# Substitutions in an antibody Fv modelled against an XRE family regulator

The target is an XRE family transcriptional regulator from Bacillota.

Target sequence: MTKETIAEKLLKLRSKKPRYEVAKEVGISLSALQMYENGQRIPRDDIKVRIANYYKVSVEAIFFDTKPHESCGSNEERRKTS

Starting Fv, with heavy (HC) and light (LC) chains each numbered sequentially: VH: QVQLQESGPGLVAPSQSLSITCTVSGFSLTDYDVNWVRQPPGKGLEWLGMIADDGDTGYNSALKSRLSISKDNSKSQVFLKMNSLHTDDTARYYCARAFKDSMDYWGQGTTLTVSS VL: DIVLTQSPASLSASVGETVTITCRASGNVGYELAWYQQKQGKSPQLLVYYASYLLDGVPSRFSGSGSGTQYSLKINSLQPDDFGSYYCQHIFRLPYTFGGGTKLEIK

Co-folded model of the target and the binder:
């Protein structure tokens, strides 16, 4: 996945939300989020997870070229532990 | 209380280098970005560059080859350096904190005059 | 680089009038646009952030609007304290840029 494709997805997800509010909730600086959204920088793996969790989407949906994984489903909802 | 204060040499000869220090208080440089802005006499505001909380920098495209921004988090200081000065660099130089998609606190600025 | 074009460059108005200053961006800056007031001899002061949010303590006669590439700052019921220069600025992406400024003079 290119920096530009990631940036486009992040801008679309943020839509009309203020950048400073999203940065605060994700726990990153305003300039860091700006760099991700403008294709200047790719987040580290821990930040990728926080961003995906904030938007309630998978990490793969934003940061990787993936096939839809609907056939696999969400591990959290399908996992029956003990 | 959030405060920023610039200090610099005041007068510098052409072709020399500029060094200005921004000393901040009331916030940590590890939590906020700091921007540099200048204003020539009687003219508008010109963004020079920024240093992010994590130390990444961005610069004005026309000035990039002459600018360097660095910081010392433990001293609460941000440094602006500019090489190869000429008289068009005469301006008031400000540092400002970035917050909420804007620059909410500004220093008083320091004047640089570039003259023979 | 995104160029911000402010209009008018200067404006004379009387106390009590309503004025509107515009800022046009050469590319989309979304809502990441701010307005600053600068009185002669002073540092700029933030008025509006995120295109339309008024900074706490700024009089409610100021309002910002717009998105994308077209933005406005409106000052209702102009007061003597409102004269000075006004700048728009984006932080949508690096490099950041300011508009050229609008000088507001009281008639």
């Amino acid at each position: 996945m290119t920096k530009e494709t990631i940036a486009e997805k992040l801008l679309k997800l943020r839509s009309k939300k203020p950048r400073y509010e999203v940065a605060k909730e994700v726990g990153i600086s305003l300039s860091a989020l700006q760099m991700y959204e403008n294709g200047q920088r790719i987040p580290r793996d821990d930040i990728k997870v926080r961003i995906a969790n904030y938007y309630k989407v998978s990490v793969e949906a934003i940061f990787f070229d993936t096939k839809p994984h609907e056939s696999c489903g969400s591990n959290e909802e399908r996992r029956k532990t003990s | 209380q959030v405060q920023l204060q610039e200090s610099g040499p005041g007068l510098v000869a052409p072709s020399q280098s500029l060094s200005i220090t921004c000393t901040v208080s009331g916030f940590s440089l590890t939590d906020y970005d700091v921007n540099w802005v200048r204003q020539p006499p009687g003219k508008g505001l010109e963004w020079l560059g920024m240093i992010a909380d994590d130390g990444d920098t961005g610069y004005n495209s026309a000035l990039k080859s002459r600018l360097s921004i660095s910081k010392d988090n433990s001293k609460s200081q941000v440094f602006l350096k500019m090489n190869s000065l000429h008289t068009d660099d005469t301006a008031r130089y400000y540092c400002a904190r970035a917050f909420k998609d804007s620059m909410d606190y500004w220093g008083q600025g320091t004047t640089l005059t570039v003259s023979s | 680089d995104i160029v911000l074009t402010q209009s008018p460059a200067s404006l004379s108005a009387s106390v009590g009038e309503t004025v509107t200053i515009t800022c046009r961006a050469s590319g989309n800056v979304g809502y990441e646009l701010a307005w600053y007031q600068q009185k002669q001899g002073k540092s700029p002061q933030l008025l509006v952030y995120y295109a339309s949010y008024l900074l706490d303590g700024v009089p409610s006669r100021f309002s910002g609007s717009g998105s994308g590439t077209q933005y406005s700052l409106k000052i209702n019921s102009l007061q003597p304290d409102d004269f000075g220069s006004y700048y728009c600025q984006h932080i949508f992406r690096l490099p950041y840029t300011f508009g050229g400024g609008t000088k507001l003079e009281i008639k």

All structures and binding outcomes described here are computational predictions, and none has been measured.

## The light-chain surface

The first trial makes LC Tyr49Arg/Tyr53Phe, in the framework and CDR-L2 respectively. The starting Fv has no reliable placement on the target, so neither tyrosine has assignable contacts. The predicted effect is negative, and the parent sequence is kept. The variant also lacks a dependable pose, leaving the cause unknown.

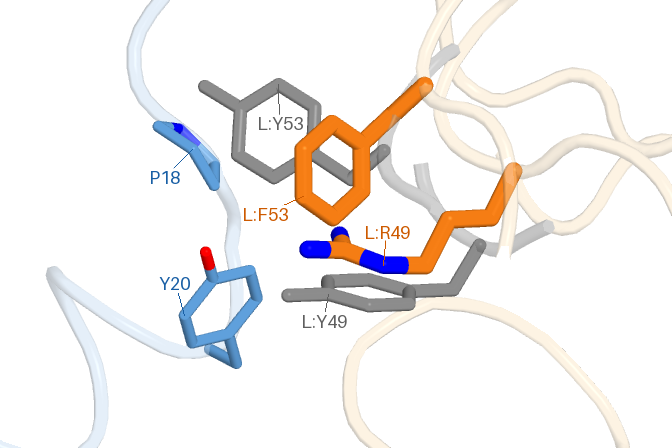
LC Tyr49Arg/Tyr53Phe with target Pro18 and Tyr20, showing old side chains in gray, new ones in orange and target residues in blue. Only one of the repeated predictions is pictured each time, with dashes for its possible hydrogen bonds; some don't hold up in repeat predictions, and the text doesn't count them.

LC Tyr50Ile exchanges a CDR-L2 ring, again without known partners, for a branched aliphatic group. Predicted binding is weaker, and the tyrosine stays. The pose is still too uncertain to explain why.

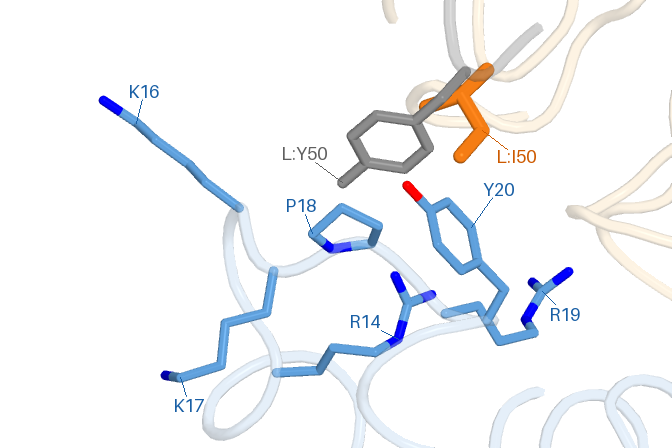
LC Tyr50Ile with target Pro18, Arg19 and Tyr20.

Next, LC Tyr31His/Leu94Tyr alters CDR-L1 and CDR-L3 at positions whose contacts are likewise undefined. The modelled interface deteriorates, and both substitutions are dropped. With no settled pose, neither can be singled out.

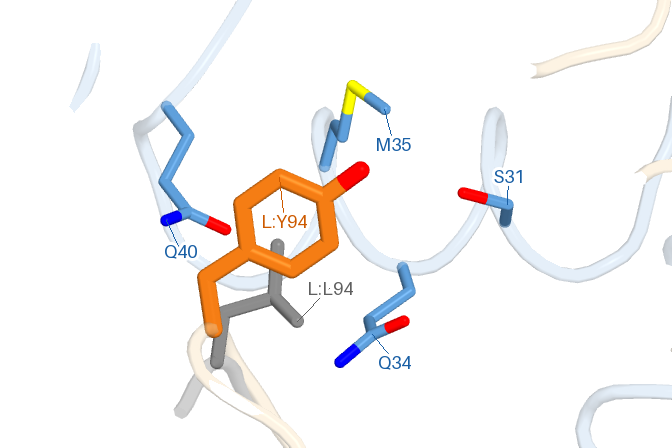
LC Leu94Tyr with target Ser31, Gln34, Met35 and Gln40.

LC Arg93Ser removes a positive charge of unknown role from CDR-L3. Predicted binding is essentially unchanged and the placement remains unresolved, so the starting Fv continues as the parent sequence.

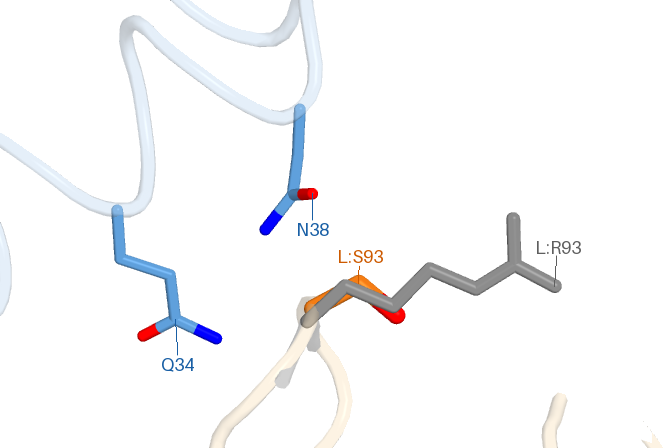
LC Arg93Ser with target Gln34 and Asn38.

## CDR-H3 and the surrounding loops

HC Asp101Gly strips an acidic side chain, with no established contacts, from CDR-H3. The substitution is predicted to stabilize the complex and enters the parent sequence. A credible pose now emerges, in which HC Gly101 grazes target Leu30. Burying a carboxylate beside a leucine is costly, so removing it may let the loop approach, although glycine's flexibility could also help.

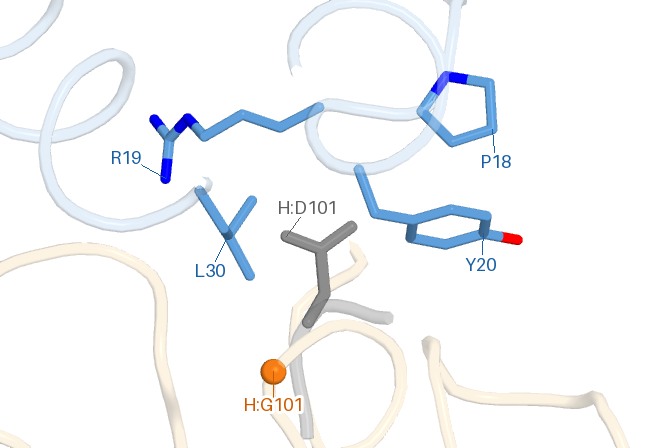
HC Asp101Gly with target Pro18, Arg19, Tyr20 and Leu30.

The following trial is LC Gly30Asp/Tyr53Arg. The glycine, in CDR-L1, has no consistent partner, and the tyrosine only brushes target Tyr20. The modelled interface improves, and both substitutions are carried forward. LC Arg53 forms a hydrogen bond with target Tyr20 and LC Asp30 lies marginally against target Arg14, while the LC Phe92 backbone loses its bond to target Asn38. Arginine's reach toward Tyr20 is a plausible source of the gain, but the two substitutions are not tested separately.

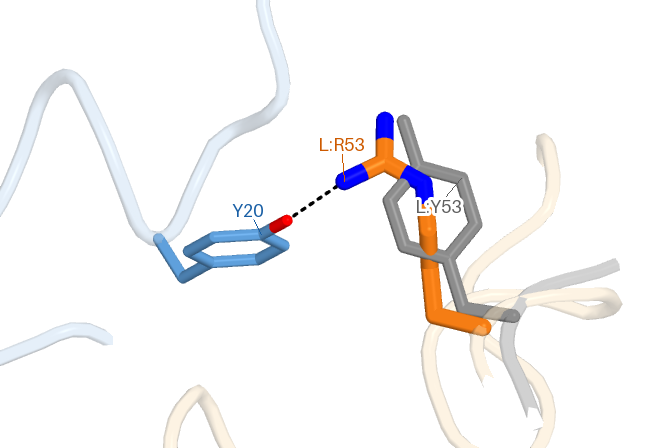
LC Tyr53Arg with target Tyr20.

In HC Ala52Leu/Lys100Tyr, the CDR-H2 alanine makes only glancing contact with target Ser29 and Ser31, whereas the CDR-H3 lysine rests against target Tyr20. Predicted binding is much stronger, and this variant becomes the parent sequence. HC Leu52 fits against target Ser31, Ala32 and Met35, and HC Tyr100 lies against target Tyr20 and Lys24, hydrogen bonding to the latter. CDR-L3 also engages more closely: LC Ile91 meets target Leu30, the LC Phe92 backbone bonds to target Gln34, and LC Tyr96 bonds to target Ser31. The leucine probably covers a largely nonpolar helical patch beyond alanine's reach, while the tyrosine replaces a positive charge near target Lys24 with a hydrogen-bonding ring. The credit belongs to the pair.

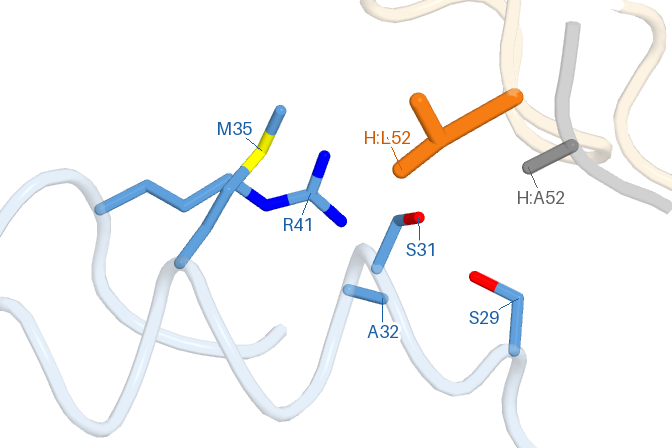
HC Ala52Leu with target Ser29, Ser31, Ala32, Met35 and Arg41.

## CDR-H2 and the light-chain loops

HC Leu52Pro/Asp53Arg changes the leucine covering target Ser31, Ala32 and Met35, together with an aspartate that skims target Ser29. The pair is predicted to destabilize the complex and is discarded. HC Arg53 reaches the backbone of target Gly27 and lies against Ile28, but HC Pro52 keeps only faint contact with target Ser29 and Ser31. Also lost are the hydrogen bond from HC Asp33 to target Ser29, the salt bridge from HC Asp54 to target Arg41, and the packing of HC Tyr100 against target Lys24. Proline may both uncover the patch and distort the loop, though the arginine could share the blame.

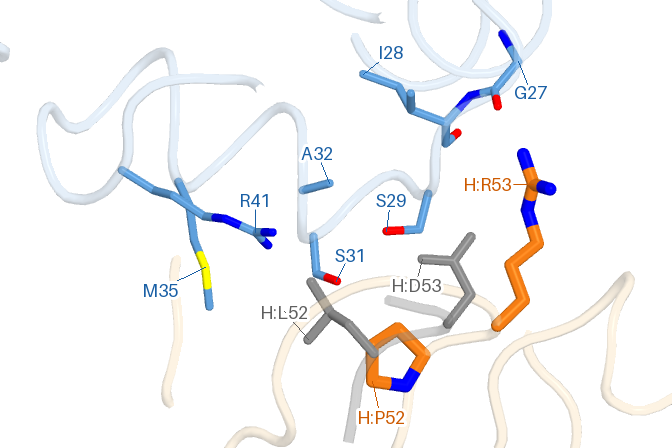
HC Leu52Pro/Asp53Arg with target Gly27, Ile28, Ser31, Ala32 and Met35.

LC Tyr50Met replaces a ring that now sits against target Pro18 and Tyr20. The predicted effect is negative, so the tyrosine is retained. Methionine keeps the contact with target Tyr20 but not Pro18. LC Arg53 gains packing against target Tyr20, while HC Tyr100 loses it with target Lys24 and LC Ile91 with target Leu30. Together with the earlier isoleucine result, this suggests that a flat ring suits the site better than an aliphatic chain.

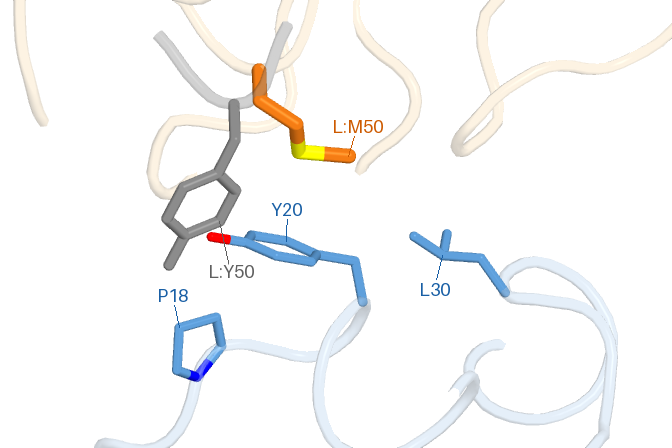
LC Tyr50Met with target Pro18, Tyr20 and Leu30.

The next trial combines HC Leu52Ile/LC Phe92Met. The leucine contacts target Ser31, Ala32 and Met35, and the phenylalanine bonds through its backbone to target Arg19 and Gln34. Predicted binding weakens, and the parent sequence stands. LC Met92 preserves both bonds and HC Asp54 gains a salt bridge to target Arg44, but HC Ile52 no longer packs against target Ser31. Isoleucine's branch near the backbone may fit the helix less well, although an effect of the methionine cannot be excluded.

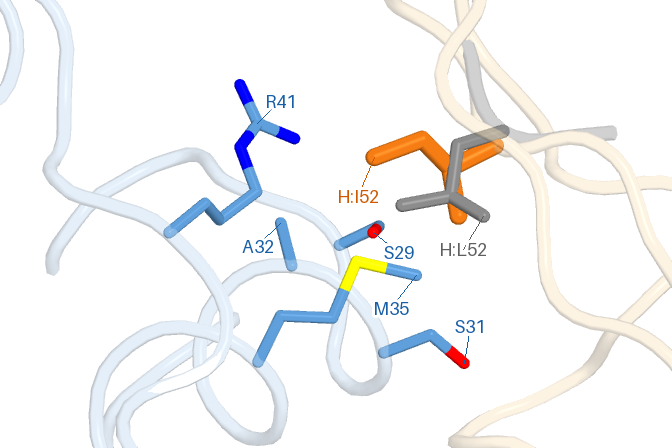
HC Leu52Ile with target Ser31, Ala32 and Met35.

## CDR-H3 and CDR-L1

HC Gly101Ala/LC Glu32Gln adds a methyl group at the edge of target Leu30 and neutralizes a glutamate that lies along target Arg19 and forms a salt bridge with it. The predicted effect is neutral, and neither substitution is adopted. HC Ala101 sits against target Leu30, while LC Gln32 scarcely reaches target Arg19. Elsewhere, HC Asp54, LC Arg53 and LC Phe92 gain contacts, and HC Tyr100 and LC Ile91 lose some. These changes may offset one another, but the salt bridge is evidently dispensable in this combination.

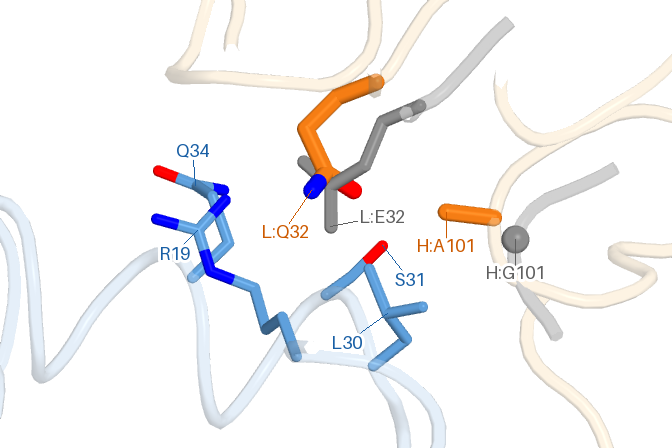
HC Gly101Ala/LC Glu32Gln with target Arg19, Leu30, Ser31 and Gln34.

HC Tyr100Arg/LC Glu32Arg replaces the tyrosine that engages target Tyr20 and Lys24 and the glutamate paired with target Arg19. The modelled interface deteriorates severely, and the variant is set aside. No reliable pose survives. Each new arginine would face a positively charged target residue, making repulsion a likely cause, compounded by loss of the ring.

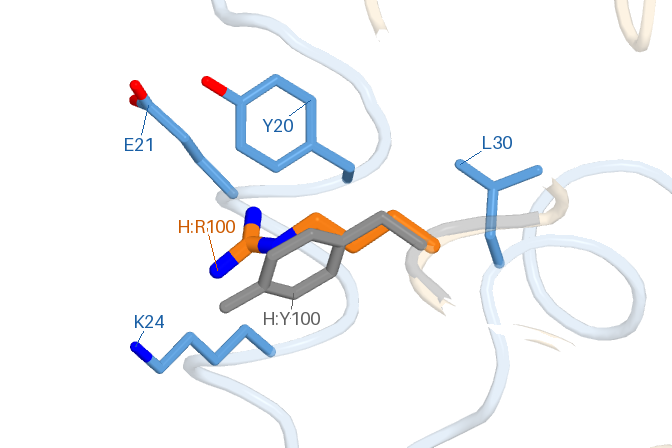
HC Tyr100Arg, laid onto the earlier design's pose, with target Tyr20, Glu21, Lys24 and Leu30.

In HC Gly101Tyr/LC Glu32Val, the residues replaced are the glycine bordering target Leu30 and, again, the partner of target Arg19. Predicted binding is far weaker, leaving the parent sequence in place. This variant also cannot be positioned with confidence. A tyrosine may crowd a space that accommodates glycine or alanine, and valine offers the arginine no polar partner; either could contribute.

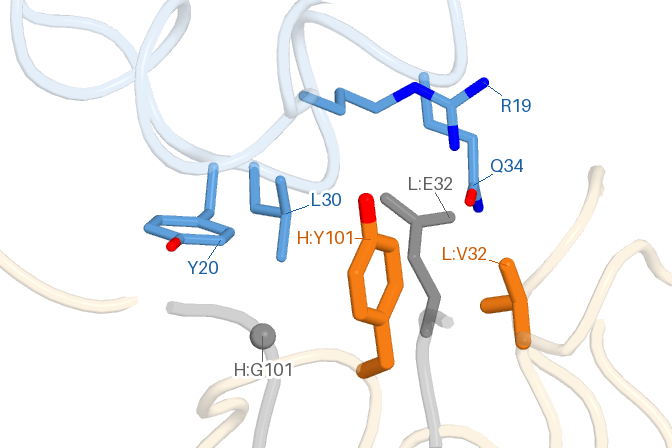
HC Gly101Tyr/LC Glu32Val with target Arg19, Tyr20, Leu30 and Gln34.

## CDR-H2 and the rest of the interface

HC Asp53Ser removes the charge from a residue that only brushes target Ser29. Predicted binding hardly moves, and the aspartate remains. The serine finds no persistent partner, suggesting that the original contact contributes little.

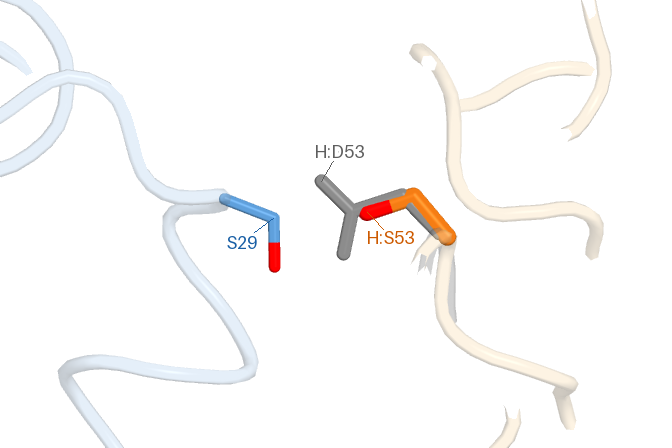
HC Asp53Ser with target Ser29.

HC Asp53Glu instead lengthens the same side chain beside target Ser29 while keeping its charge. The modelled interface is about as good as before, and the parent sequence is unchanged. Glutamate makes only light contact with target Gly27, Ile28 and Ser29, consistent with a peripheral position.

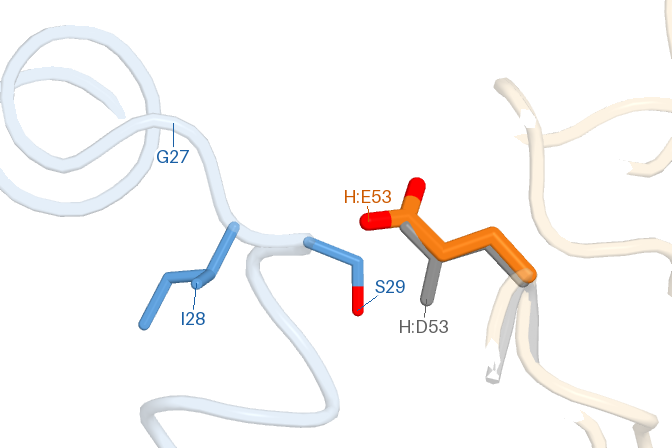
HC Asp53Glu with target Gly27, Ile28 and Ser29.

HC Asp54Tyr/Gly101Trp places aromatic rings at the salt-bridge partner of target Arg41 and at the glycine next to target Leu30. The pair is predicted to destabilize the complex markedly and is not kept. HC Tyr54 bonds to target Tyr36, HC Trp101 presses against target Tyr20 and Leu30, and the HC Thr57 backbone bonds to target Arg41. However, the salt bridge disappears, as does the packing of HC Tyr100 against target Lys24 and of LC Tyr50 against target Pro18. The tryptophan may wedge its neighbours away, showing how new contacts can accompany a poorer fit, although its effect is not isolated.

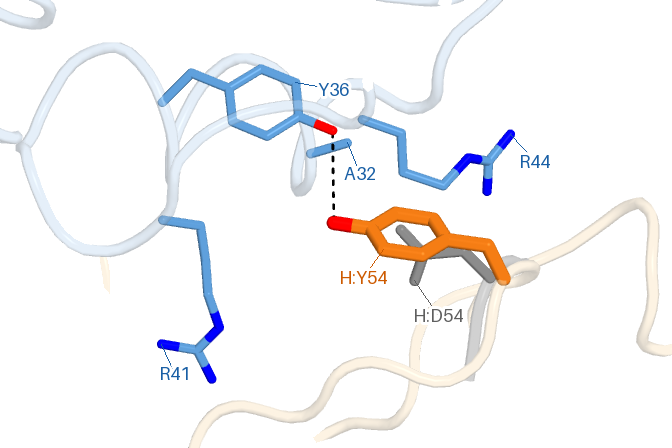
HC Asp54Tyr with target Ala32, Tyr36, Arg41 and Arg44.

HC Asp54Asn/LC Phe92Lys alters the same partner of target Arg41, along with the residue whose backbone holds target Arg19 and Gln34. There is no appreciable predicted effect, so the parent sequence is retained. HC Asn54 gives up the salt bridge and merely skirts target Ala32 and Tyr36. LC Lys92 keeps both backbone bonds, despite bringing a like charge near target Arg19. The contacts do not explain why these apparent costs matter so little.

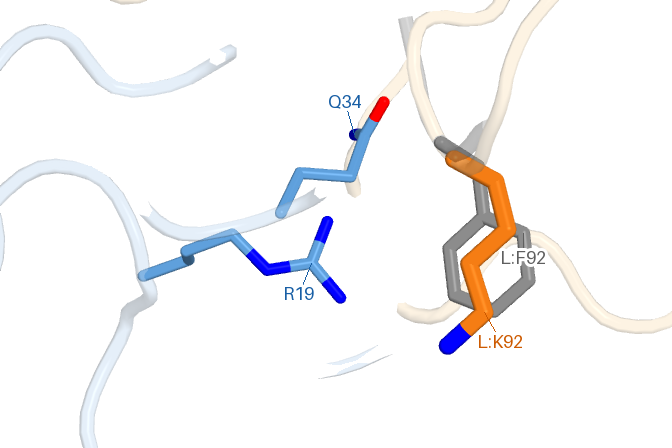
LC Phe92Lys with target Arg19 and Gln34.

HC Met50Ile/LC Tyr50His changes a CDR-H2 methionine lying against target Ser31 and the ring that spans target Pro18 and Tyr20. Predicted binding stays about level, and the substitutions are not carried forward. HC Ile50 has only slight contact with target Ser31, but LC His50 maintains both of the tyrosine's contacts, supporting the inference that a flat ring is what this site needs.

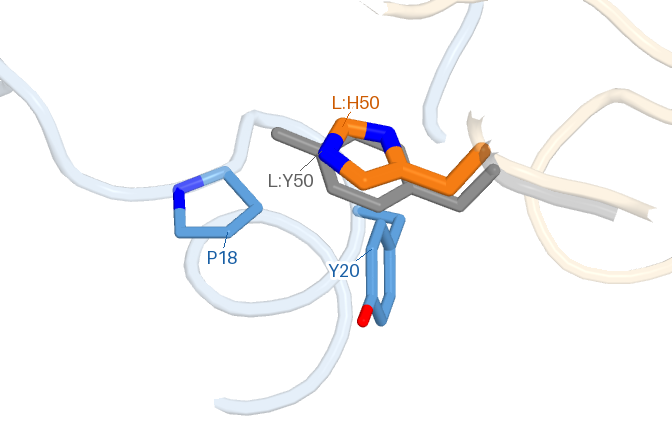
LC Tyr50His with target Pro18 and Tyr20.

## The resulting interface

The best design overall carries HC Ala52Leu/Lys100Tyr/Asp101Gly and LC Gly30Asp/Tyr53Arg. It has a confidently modelled interface and far stronger predicted binding than the starting Fv.

Final sequence: VH: QVQLQESGPGLVAPSQSLSITCTVSGFSLTDYDVNWVRQPPGKGLEWLGMILDDGDTGYNSALKSRLSISKDNSKSQVFLKMNSLHTDDTARYYCARAFYGSMDYWGQGTTLTVSS VL: DIVLTQSPASLSASVGETVTITCRASGNVDYELAWYQQKQGKSPQLLVYYASRLLDGVPSRFSGSGSGTQYSLKINSLQPDDFGSYYCQHIFRLPYTFGGGTKLEIK

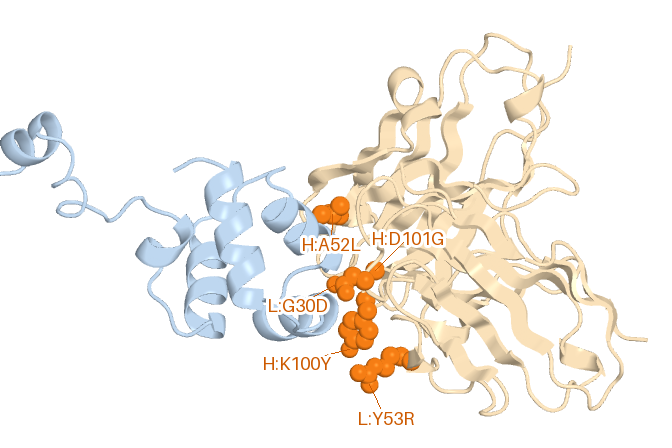
The final complex, with the target in pale blue, the binder in pale orange and side chains that differ from the start as orange spheres.

The predictions favor close packing on two patches of the target. Around target Pro18, Tyr20 and Lys24, they favor a ring at LC position 50 and tyrosine at HC 100, with LC Arg53 supplying a hydrogen bond. Over target Ser31, Ala32 and Met35, they favor leucine at HC 52, flanked by HC Met50 and by HC Asp33 bonded to target Ser29. Beside target Leu30, HC 101 is best kept small and uncharged. CDR-L3 holds target Gln34 through LC Tyr96 and the backbones of LC Ile91 and Phe92.

Acidic residues complement the target's arginines, with LC Glu32 facing Arg19 and HC Asp54 and Asp56 facing Arg41, although amides at LC 32 and HC 54 are tolerated in the combinations tried. HC 53 accepts serine or either acid. The predictions disfavor aliphatic residues at LC 50 and, on the evidence of paired substitutions, bulky rings at HC 101, proline or isoleucine at HC 52, and arginines at HC 100 and LC 32 that confront the target's own positive charges.